The binder covers a mostly helical surface of Ferredoxin-1, together with neighbouring loop residues and the end of the target's chain. It is a nanobody of 116 residues.

Target sequence: MAFVVTDNCIKCKYTDCVEVCPVDCFYEGPNFLVIHPDECIDCALCEPECPAQAIFSEDEVPEDMQEFIQLNAELAEVWPNITEKKDPLPDAEDWDGVKGKLQHLER

Starting nanobody: EVKLVESGGGLVQPGGSLRLSCAASGSYSSIKIMGWYRQTPGKQRDLVADIISESLILYGDSVKGRFTISRDNTKNTVYLQMNSLKPEDTAVYYCYGLASGRAEYWGQGTQVTVSS

Folding the sequences together gives this model.
């Protein structure tokens, strides 16, 4: 069972979670992060580190965000690996808590 | 070199329909994600639709229910069927492709104008 990055990470991209991942299974786009489900070892270290509270265990992903499970899997195959924490996006605090951000996802 | 070539744009009356096509030429088998964005003057490009995978297709909120994206994997061509067109759909429509390593490809754009 893997962890999944969901909606609230979009346009925030805090990256605190990246720093604690022991297997470097995060992949980055311009305004979002994803976890590679096959590389994740289910350690749960990243979940409490996300300031946006966007990371869930696969079986705890809310019903209205189930599409993020497949989205993480697909984007991890095309996006570059991220292994070090970076600054949040400039407007992260403005977007943190905004719902329905999938329409704003940059590929 | 991969090139994306759009076709099917034009002038149409409100309530009408258009079908856009985008064909990838060159080493197209490396393109994993294909879709459409649009841009009106003075605004950023907005997602219209893309196919992330066979089971994951995303639409912009303003076009959901009216536009349908499809892909022919044998031709590496993506289609956008646009129904119930409104003046607000007037824009330049760009084909978009994404390959591994986040290699991005954009078409030159095709104008769609919805006006009487």
């Amino acid at each position: 069972m893997a962890f999944v990055v969901t909606d609230n990470c979009i346009k925030c991209k805090y990256t605190d979670c990246v720093e604690v991942c022991p297997v470097d299974c995060f992949y980055e786009g311009p305004n979002f992060l994803v976890i590679h489900p096959d590389e994740c070892i289910d350690c749960a270290l990243c979940e409490p580190e996300c300031p946006a509270q966007a990371i869930f265990s696969e079986d705890e992903v809310p019903e209205d965000m189930q599409e993020f499970i497949q989205l993480n899997a697909e984007l991890a195959e095309v996006w570059p690996n991220i292994t070090e924490k970076k600054d949040p996006l400039p407007d992260a605090e403005d977007w943190d808590g905004v719902k329905g951000k999938l329409q704003h996802l940059e590929r | 070199e991969v090139k994306l070539v759009e076709s099917g744009g034009g002038l149409v009356q409100p309530g009408g329909s258009l079908r856009l096509s985008c064909a990838a030429s060159g080493s197209y088998s490396s393109i994993k994600i294909m879709g459409w964005y649009r841009q009106t003057p003075g605004k950023q490009r907005d997602l219209v639709a893309d196919i992330i995978s066979e089971s994951l297709i995303l639409y912009g909120d303003s076009v959901k229910g009216r536009f349908t994206i499809s892909r022919d994997n044998t031709k590496n061509t993506v289609y956008l069927q646009m129904n119930s067109l409104k003046p607000e759909d007037t824009a330049v429509y760009y084909c978009y492709g994404l390959a591994s390593g986040r290699a991005e490809y954009w078409g030159q754009g095709t104008q769609v104008t919805v006006s009487s």

Numbering runs sequentially along each chain, not by an antibody scheme. All structures and outcomes here are computed, with a modelled interface score standing in for experiment. Each variant is compared with the reference, the best design up to that point, and every edit is to the binder.

## Position 104

What does Glu104 to Met do in CDR3? The variant is a better predicted binder and becomes the reference. Neither side chain keeps a steady contact with the target, and the binder's Tyr96 loses its packing against target Arg107, so the contacts do not explain the gain.

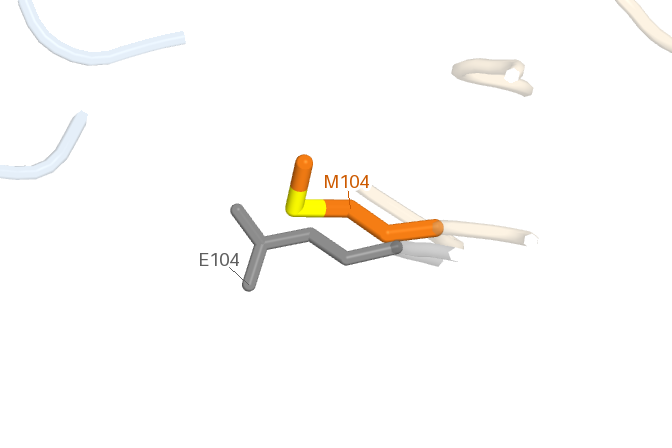
Glu104 to Met, with no target residue near enough to draw; close-ups show old side chains in gray, new ones in orange and target residues in blue. Dashes in these pictures mark polar contacts in a single prediction; the description keeps to bonds found in a majority of the models.

## Positions 56 and 99

How do Leu56 to Val and Ala99 to Leu fare together? The variant is far less likely to bind, by the model. In the reference, Leu56 of CDR2 rests on target Leu71, while Ala99 of CDR3 only grazes target Val78. The shorter valine may lose reach, or the larger leucine may crowd its loop, but the variant has no reliable placement to show which.

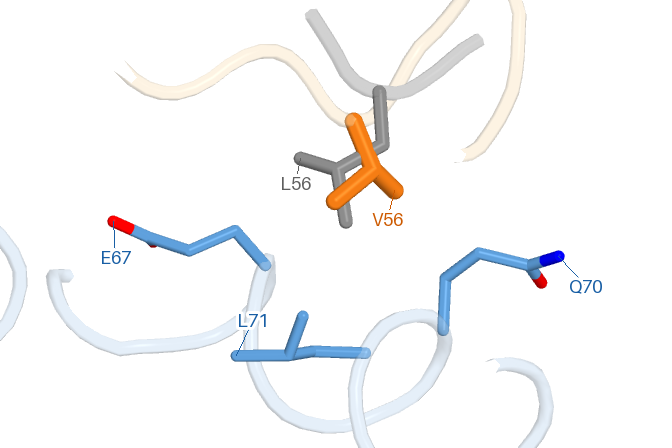
Leu56 to Val beside target Glu67, Gln70 and Leu71.

## Positions 98 and 99

What follows from Leu98 to Glu with Ala99 to Tyr in CDR3? The predicted effect is strongly negative. Leu98 lies against target Val78 and Arg107, whereas Glu98 forms a salt bridge with Arg107 and gives up the Val78 packing. Tyr99, like alanine, hardly meets Val78.

The binder's framework residues Tyr37 and Leu47 gain contacts near the target's C-terminus, but its Ser53 loses target Glu74 and its Arg102 stops packing against target Arg107. The new salt bridge apparently cannot make up for the rest.

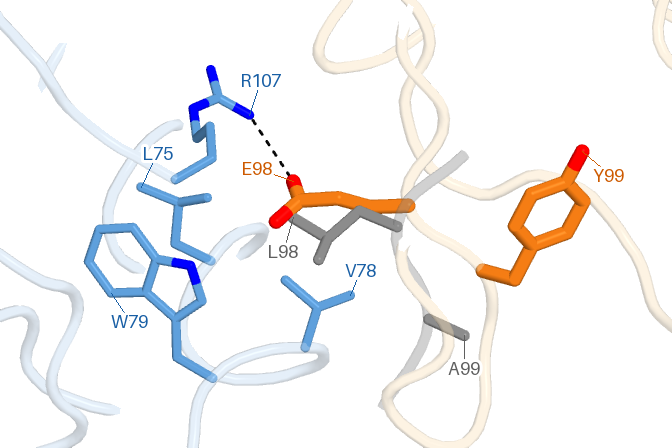
Leu98 to Glu and Ala99 to Tyr near target Leu75, Val78, Trp79 and Arg107.

## Positions 96, 100 and 102

What happens with Tyr96 to Leu, Ser100 to Tyr and Arg102 to Ala? This CDR3 variant is far inferior by the score, and the model cannot place it with confidence. Tyr96 and Ser100 touch the target only lightly. Arg102, however, lies against target Pro30, Trp79 and Arg107 and hydrogen bonds to the backbones of Val78 and Arg107. Losing that long side chain is the likeliest cause, though it is not isolated here.

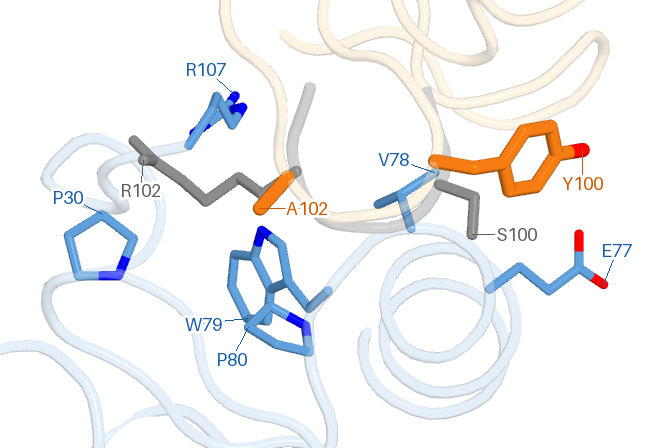
Arg102 to Ala and Ser100 to Tyr near target Pro30, Val78, Trp79 and Arg107.

## Positions 56 and 96

What about Leu56 to Gln with Tyr96 to Val? The result is a much poorer predicted binder with no dependable pose. Glutamine brings a polar amide where leucine meets target Leu71, and valine removes a ring that brushes target Arg107. Either could be responsible.

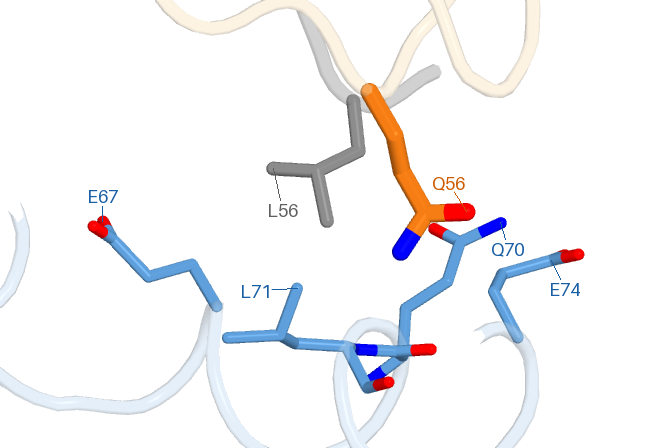
Leu56 to Gln, laid onto the reference pose, near target Gln70 and Leu71.

## Position 56

How does Leu56 to Phe do alone? It is inferior by the score. The ring extends the contact from target Leu71 to Glu67 and Gln70, and the binder's Arg102 picks up target Pro80. The contacts do not explain the drop, and they show that touching more residues need not improve a prediction.

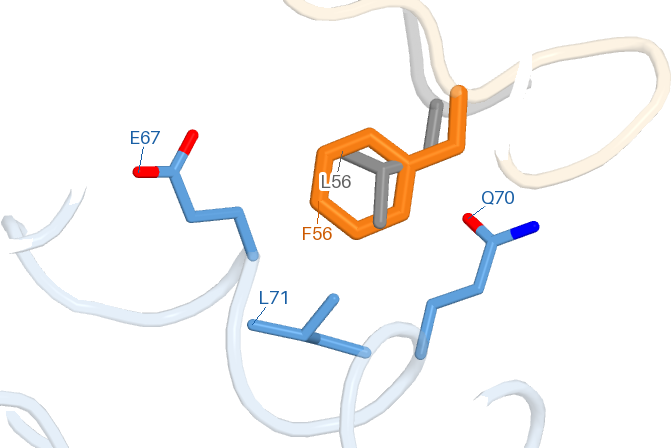
Leu56 to Phe beside target Glu67, Gln70 and Leu71.

## Positions 28, 52 and 56

What comes of combining Tyr28 to Thr, Ile52 to Tyr and Leu56 to Phe? The variant is more likely to bind, by the model, and all three edits pass into the reference. In CDR2, Tyr52 keeps isoleucine's contacts with target Leu71 and Glu74, adds Leu75 and hydrogen bonds to Arg107. Phe56 again spans target Glu67, Gln70 and Leu71, while the binder's Ser53 loosens from Glu74. Position 28, in CDR1, has no steady contact either way.

Since Phe56 alone is unfavorable, Tyr52 is a plausible source of the gain, offering a ring for the leucines and a hydroxyl for the arginine. No variant tests it alone.

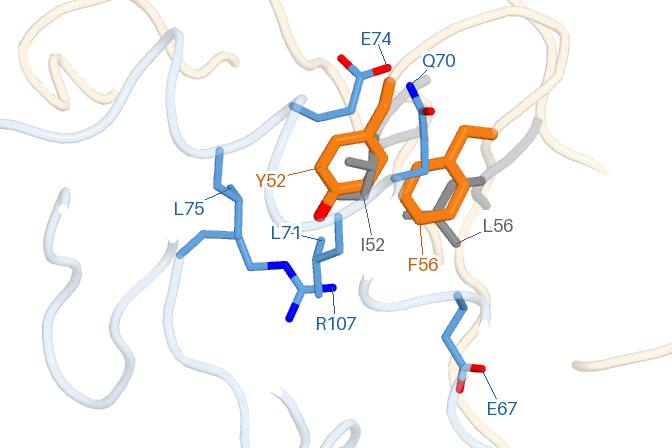
Ile52 to Tyr and Leu56 to Phe against target Gln70, Leu71, Glu74, Leu75 and Arg107.

## Positions 56, 58 and 102

Where do Phe56 to Leu, Leu58 to Tyr and Arg102 to Lys lead? The predicted effect is large and negative, and the pose becomes uncertain. Leucine is smaller than the ring at 56, and tyrosine adds bulk where Leu58 skims target Leu71, Leu102 and Arg107. Lysine keeps the charge of Arg102 but lacks the flat guanidinium group that may suit the site by target Trp79. The three effects cannot be separated.

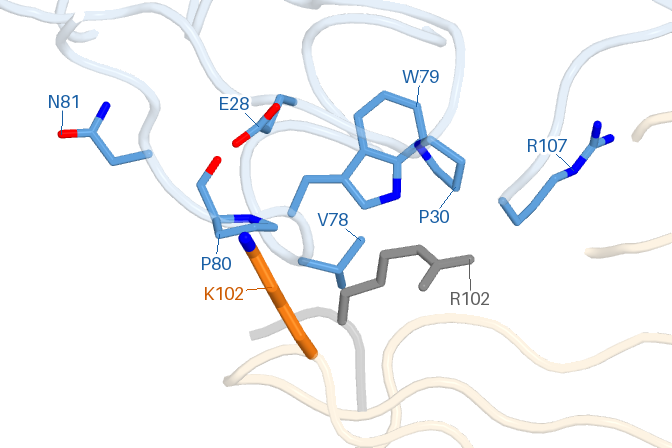
Arg102 to Lys, laid onto the reference pose, near target Pro30, Trp79 and Arg107.

## Positions 56 and 99 again

What is the effect of Phe56 to Ser with Ala99 to Val? By the model, binding is much less likely, and no trustworthy complex emerges. Serine is probably too small to cover target Glu67, Gln70 and Leu71, although valine also adds branching near target Val78.

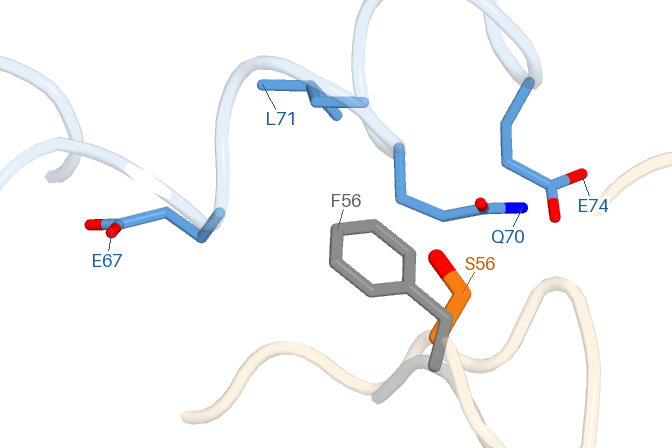
Phe56 to Ser, laid onto the reference pose, near target Glu67, Gln70 and Leu71.

## Positions 52 and 53

How do Tyr52 to Lys and Ser53 to His compare with the reference? They give a far poorer predicted binder that the model cannot position reliably. Lysine removes the ring from target Leu71 and Leu75 and may bring positive charge close to target Arg107. Histidine enlarges a residue that only brushes target Glu74, and could contribute too.

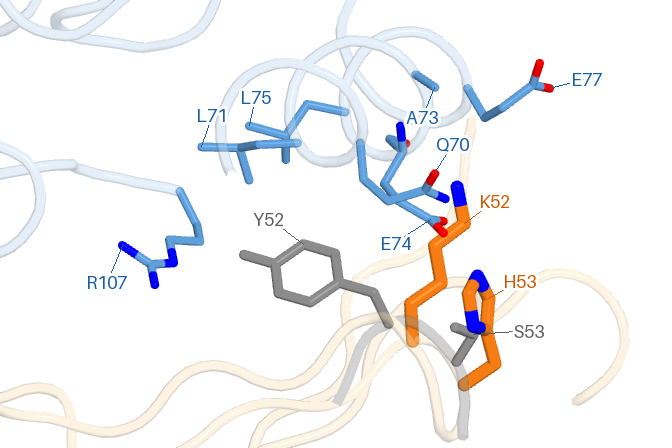
Tyr52 to Lys and Ser53 to His, laid onto the reference pose, near target Leu71, Glu74, Leu75 and Arg107.

## Positions 33 and 52

What do Ile33 to Tyr and Tyr52 to His bring? The variant is greatly inferior by the score, with its placement unresolved. Ile33 of CDR1 sits against target Val78, where tyrosine may be too large. Histidine keeps a ring at 52, but a shorter, more polar one that may not span from the target's leucines to its Arg107.

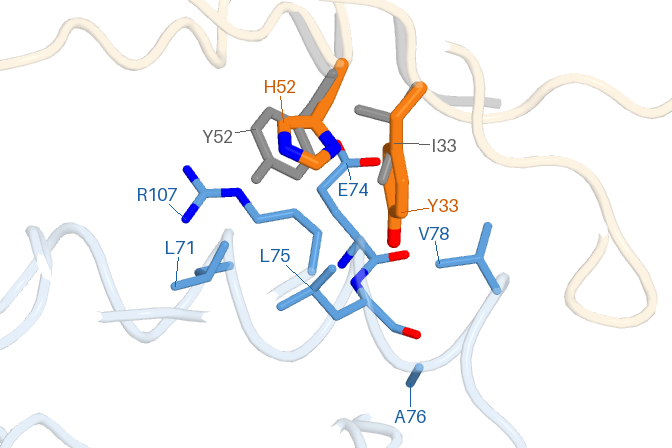
Tyr52 to His and Ile33 to Tyr, laid onto the reference pose, near target Leu71, Leu75, Val78 and Arg107.

## Position 102

What does Arg102 to Gly do by itself? Its predicted effect is strongly negative. The backbone hydrogen bond with target Val78 survives, but the packing against target Pro30, Trp79 and Arg107 goes, as does the hydrogen bond to the Arg107 backbone. The binder's Met104 now meets Arg107 without making up the loss. This single edit suggests that the arginine side chain matters beyond its backbone pairing.

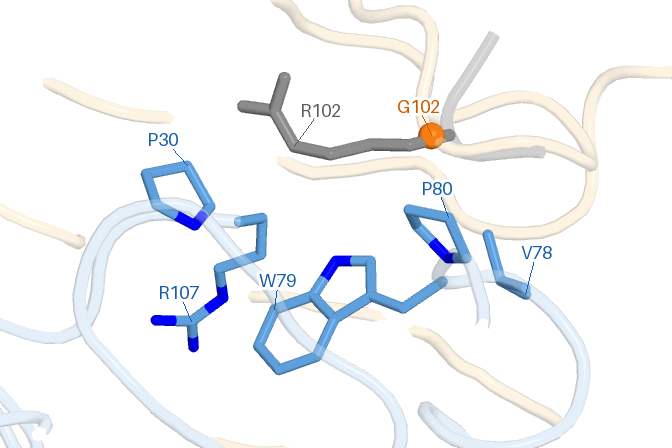
Arg102 to Gly beside target Pro30, Val78, Trp79 and Arg107.

## Positions 100 and 102

And if Ser100 to Arg accompanies Arg102 to Gly? The variant is a poorer predicted binder than the reference, though by less than with Gly102 alone. The same contacts vanish at 102, and Met104 again reaches target Arg107. Arg100, like serine, only skirts target Glu77 and Val78. It seems to soften the loss, perhaps through attraction to this acidic target, but no salt bridge appears.

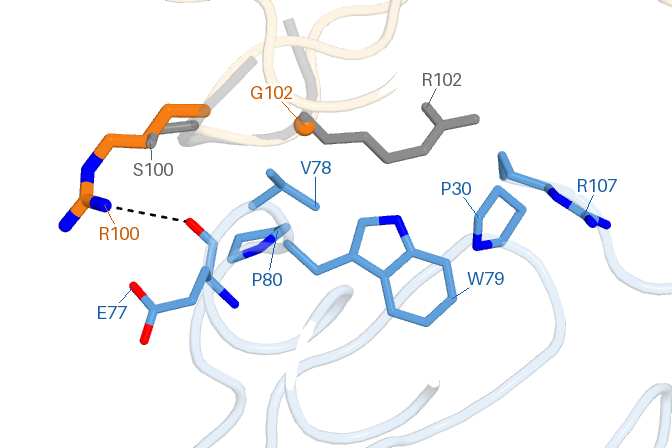
Arg102 to Gly and Ser100 to Arg near target Pro30, Glu77, Val78, Trp79 and Arg107.

## Positions 50, 56 and 101

What results from Asp50 to Glu, Phe56 to Tyr and Gly101 to Leu? The model finds binding far less likely and settles on no firm pose. Asp50 of CDR2 forms a salt bridge with target Arg107, which a longer acid could misalign. Gly101 pairs its backbone with that of target Val78, where a side chain might interfere. Tyr56 adds a hydroxyl by the target helix. None can be singled out.

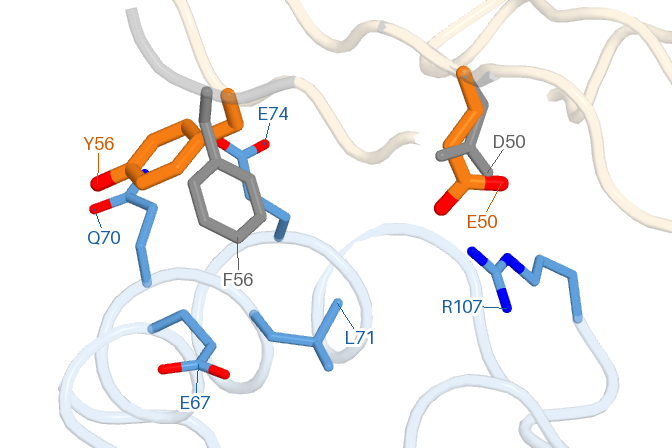
Phe56 to Tyr and Asp50 to Glu, laid onto the reference pose, near target Gln70, Leu71 and Arg107.

## Positions 33 and 56

How does Ile33 to Val fare with Phe56 to Ser? It is far inferior by the score and lacks a convincing pose. Both edits shrink a contacting side chain, one at target Val78 and the other at target Glu67, Gln70 and Leu71. Both Ser56 variants fall sharply, which casts suspicion on serine, though each carries another edit.

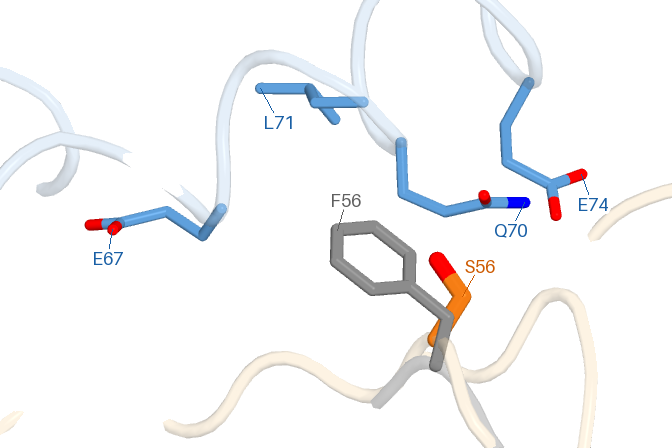
Phe56 to Ser, laid onto the reference pose, beside target Glu67, Gln70, Leu71 and Glu74.

## Positions 56, 58 and 98

What about Phe56 to Leu, Leu58 to Tyr and Leu98 to Ile? This is a much poorer predicted binder, with no secure placement. Isoleucine changes the branching of a residue that rests on target Val78. The other two edits also appear in an earlier sharp drop, and this time Arg102 is intact. That pair may therefore be unfavorable in itself, perhaps because Tyr58 crowds target Leu102.

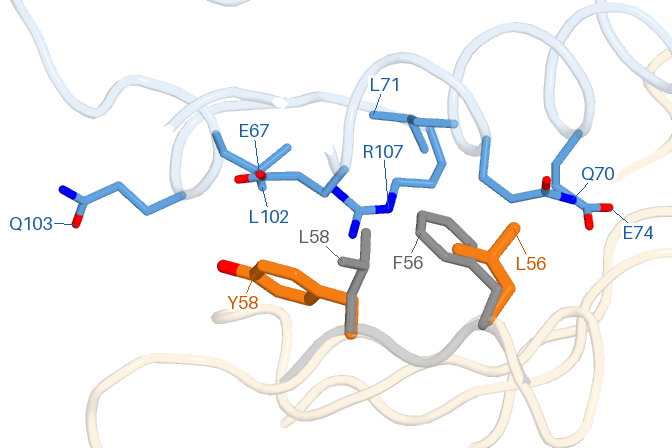
Phe56 to Leu and Leu58 to Tyr, laid onto the reference pose, near target Leu71, Leu102 and Arg107.

## Positions 57 and 100

What do Ile57 to Met and Ser100 to Arg do together? The variant is superior by the score and becomes the reference. Position 57 in CDR2 has no steady target contact before or after, and Arg100 stays at the fringe of target Glu77 and Val78. The binder's Leu58 now settles against target Leu102. Arg100 also helps in the Gly102 background, so it may contribute, but its share here is unknown.

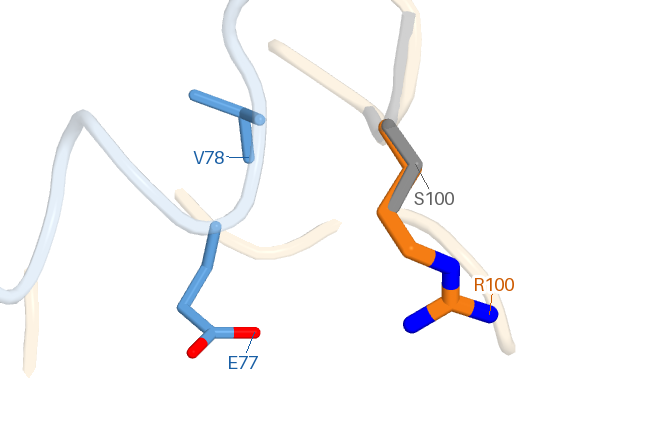
Ser100 to Arg beside target Glu77 and Val78.

## What the target wants

That last variant is the best overall and a far better predicted binder than the start, with a confidently modelled interface. It carries Thr28, Tyr52, Phe56, Met57, Arg100 and Met104.

Final nanobody: EVKLVESGGGLVQPGGSLRLSCAASGSTSSIKIMGWYRQTPGKQRDLVADIYSESFMLYGDSVKGRFTISRDNTKNTVYLQMNSLKPEDTAVYYCYGLARGRAMYWGQGTQVTVSS

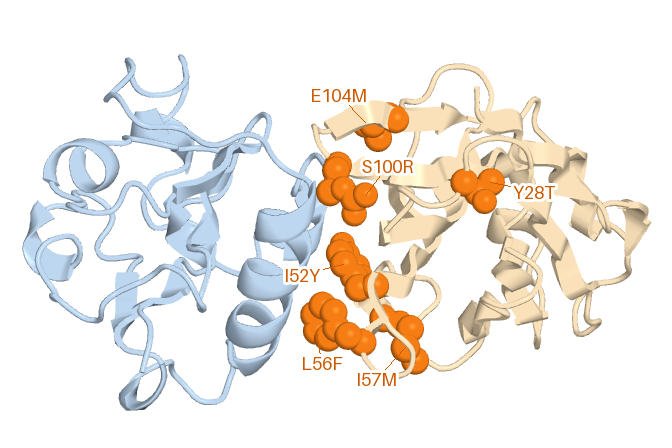
The whole final complex, with the target pale blue, the binder pale orange and side chains that differ from the start as orange spheres.

The predictions favor a binder that covers the target's helix and surrounds its terminal Arg107. In CDR2, that means a short acid at 50 for the salt bridge, and tyrosine at 52 to link target Leu71 and Leu75 with Arg107. Position 56 suits a sizeable hydrophobic residue over target Leu71, with phenylalanine favored only in the company of Tyr52 and Thr28. Leucine at 58 meets target Leu71 and Leu102.

In CDR3, the clearest preference is for arginine at 102, against target Pro30, Trp79 and Arg107. Gly101 pairs with the backbone of target Val78, while the binder's Leu98 and Lys32 lie against that valine and its framework Leu47 meets Arg107.

The predictions argue against stripping the side chain from 102. Less certainly, because these edits come in combinations, they disfavor small or polar residues at 56, replacing Tyr52, Ile33 or Leu98, and adding bulk at 58, 99 or 101. Extra contacts or a new salt bridge do not by themselves make a better predicted binder.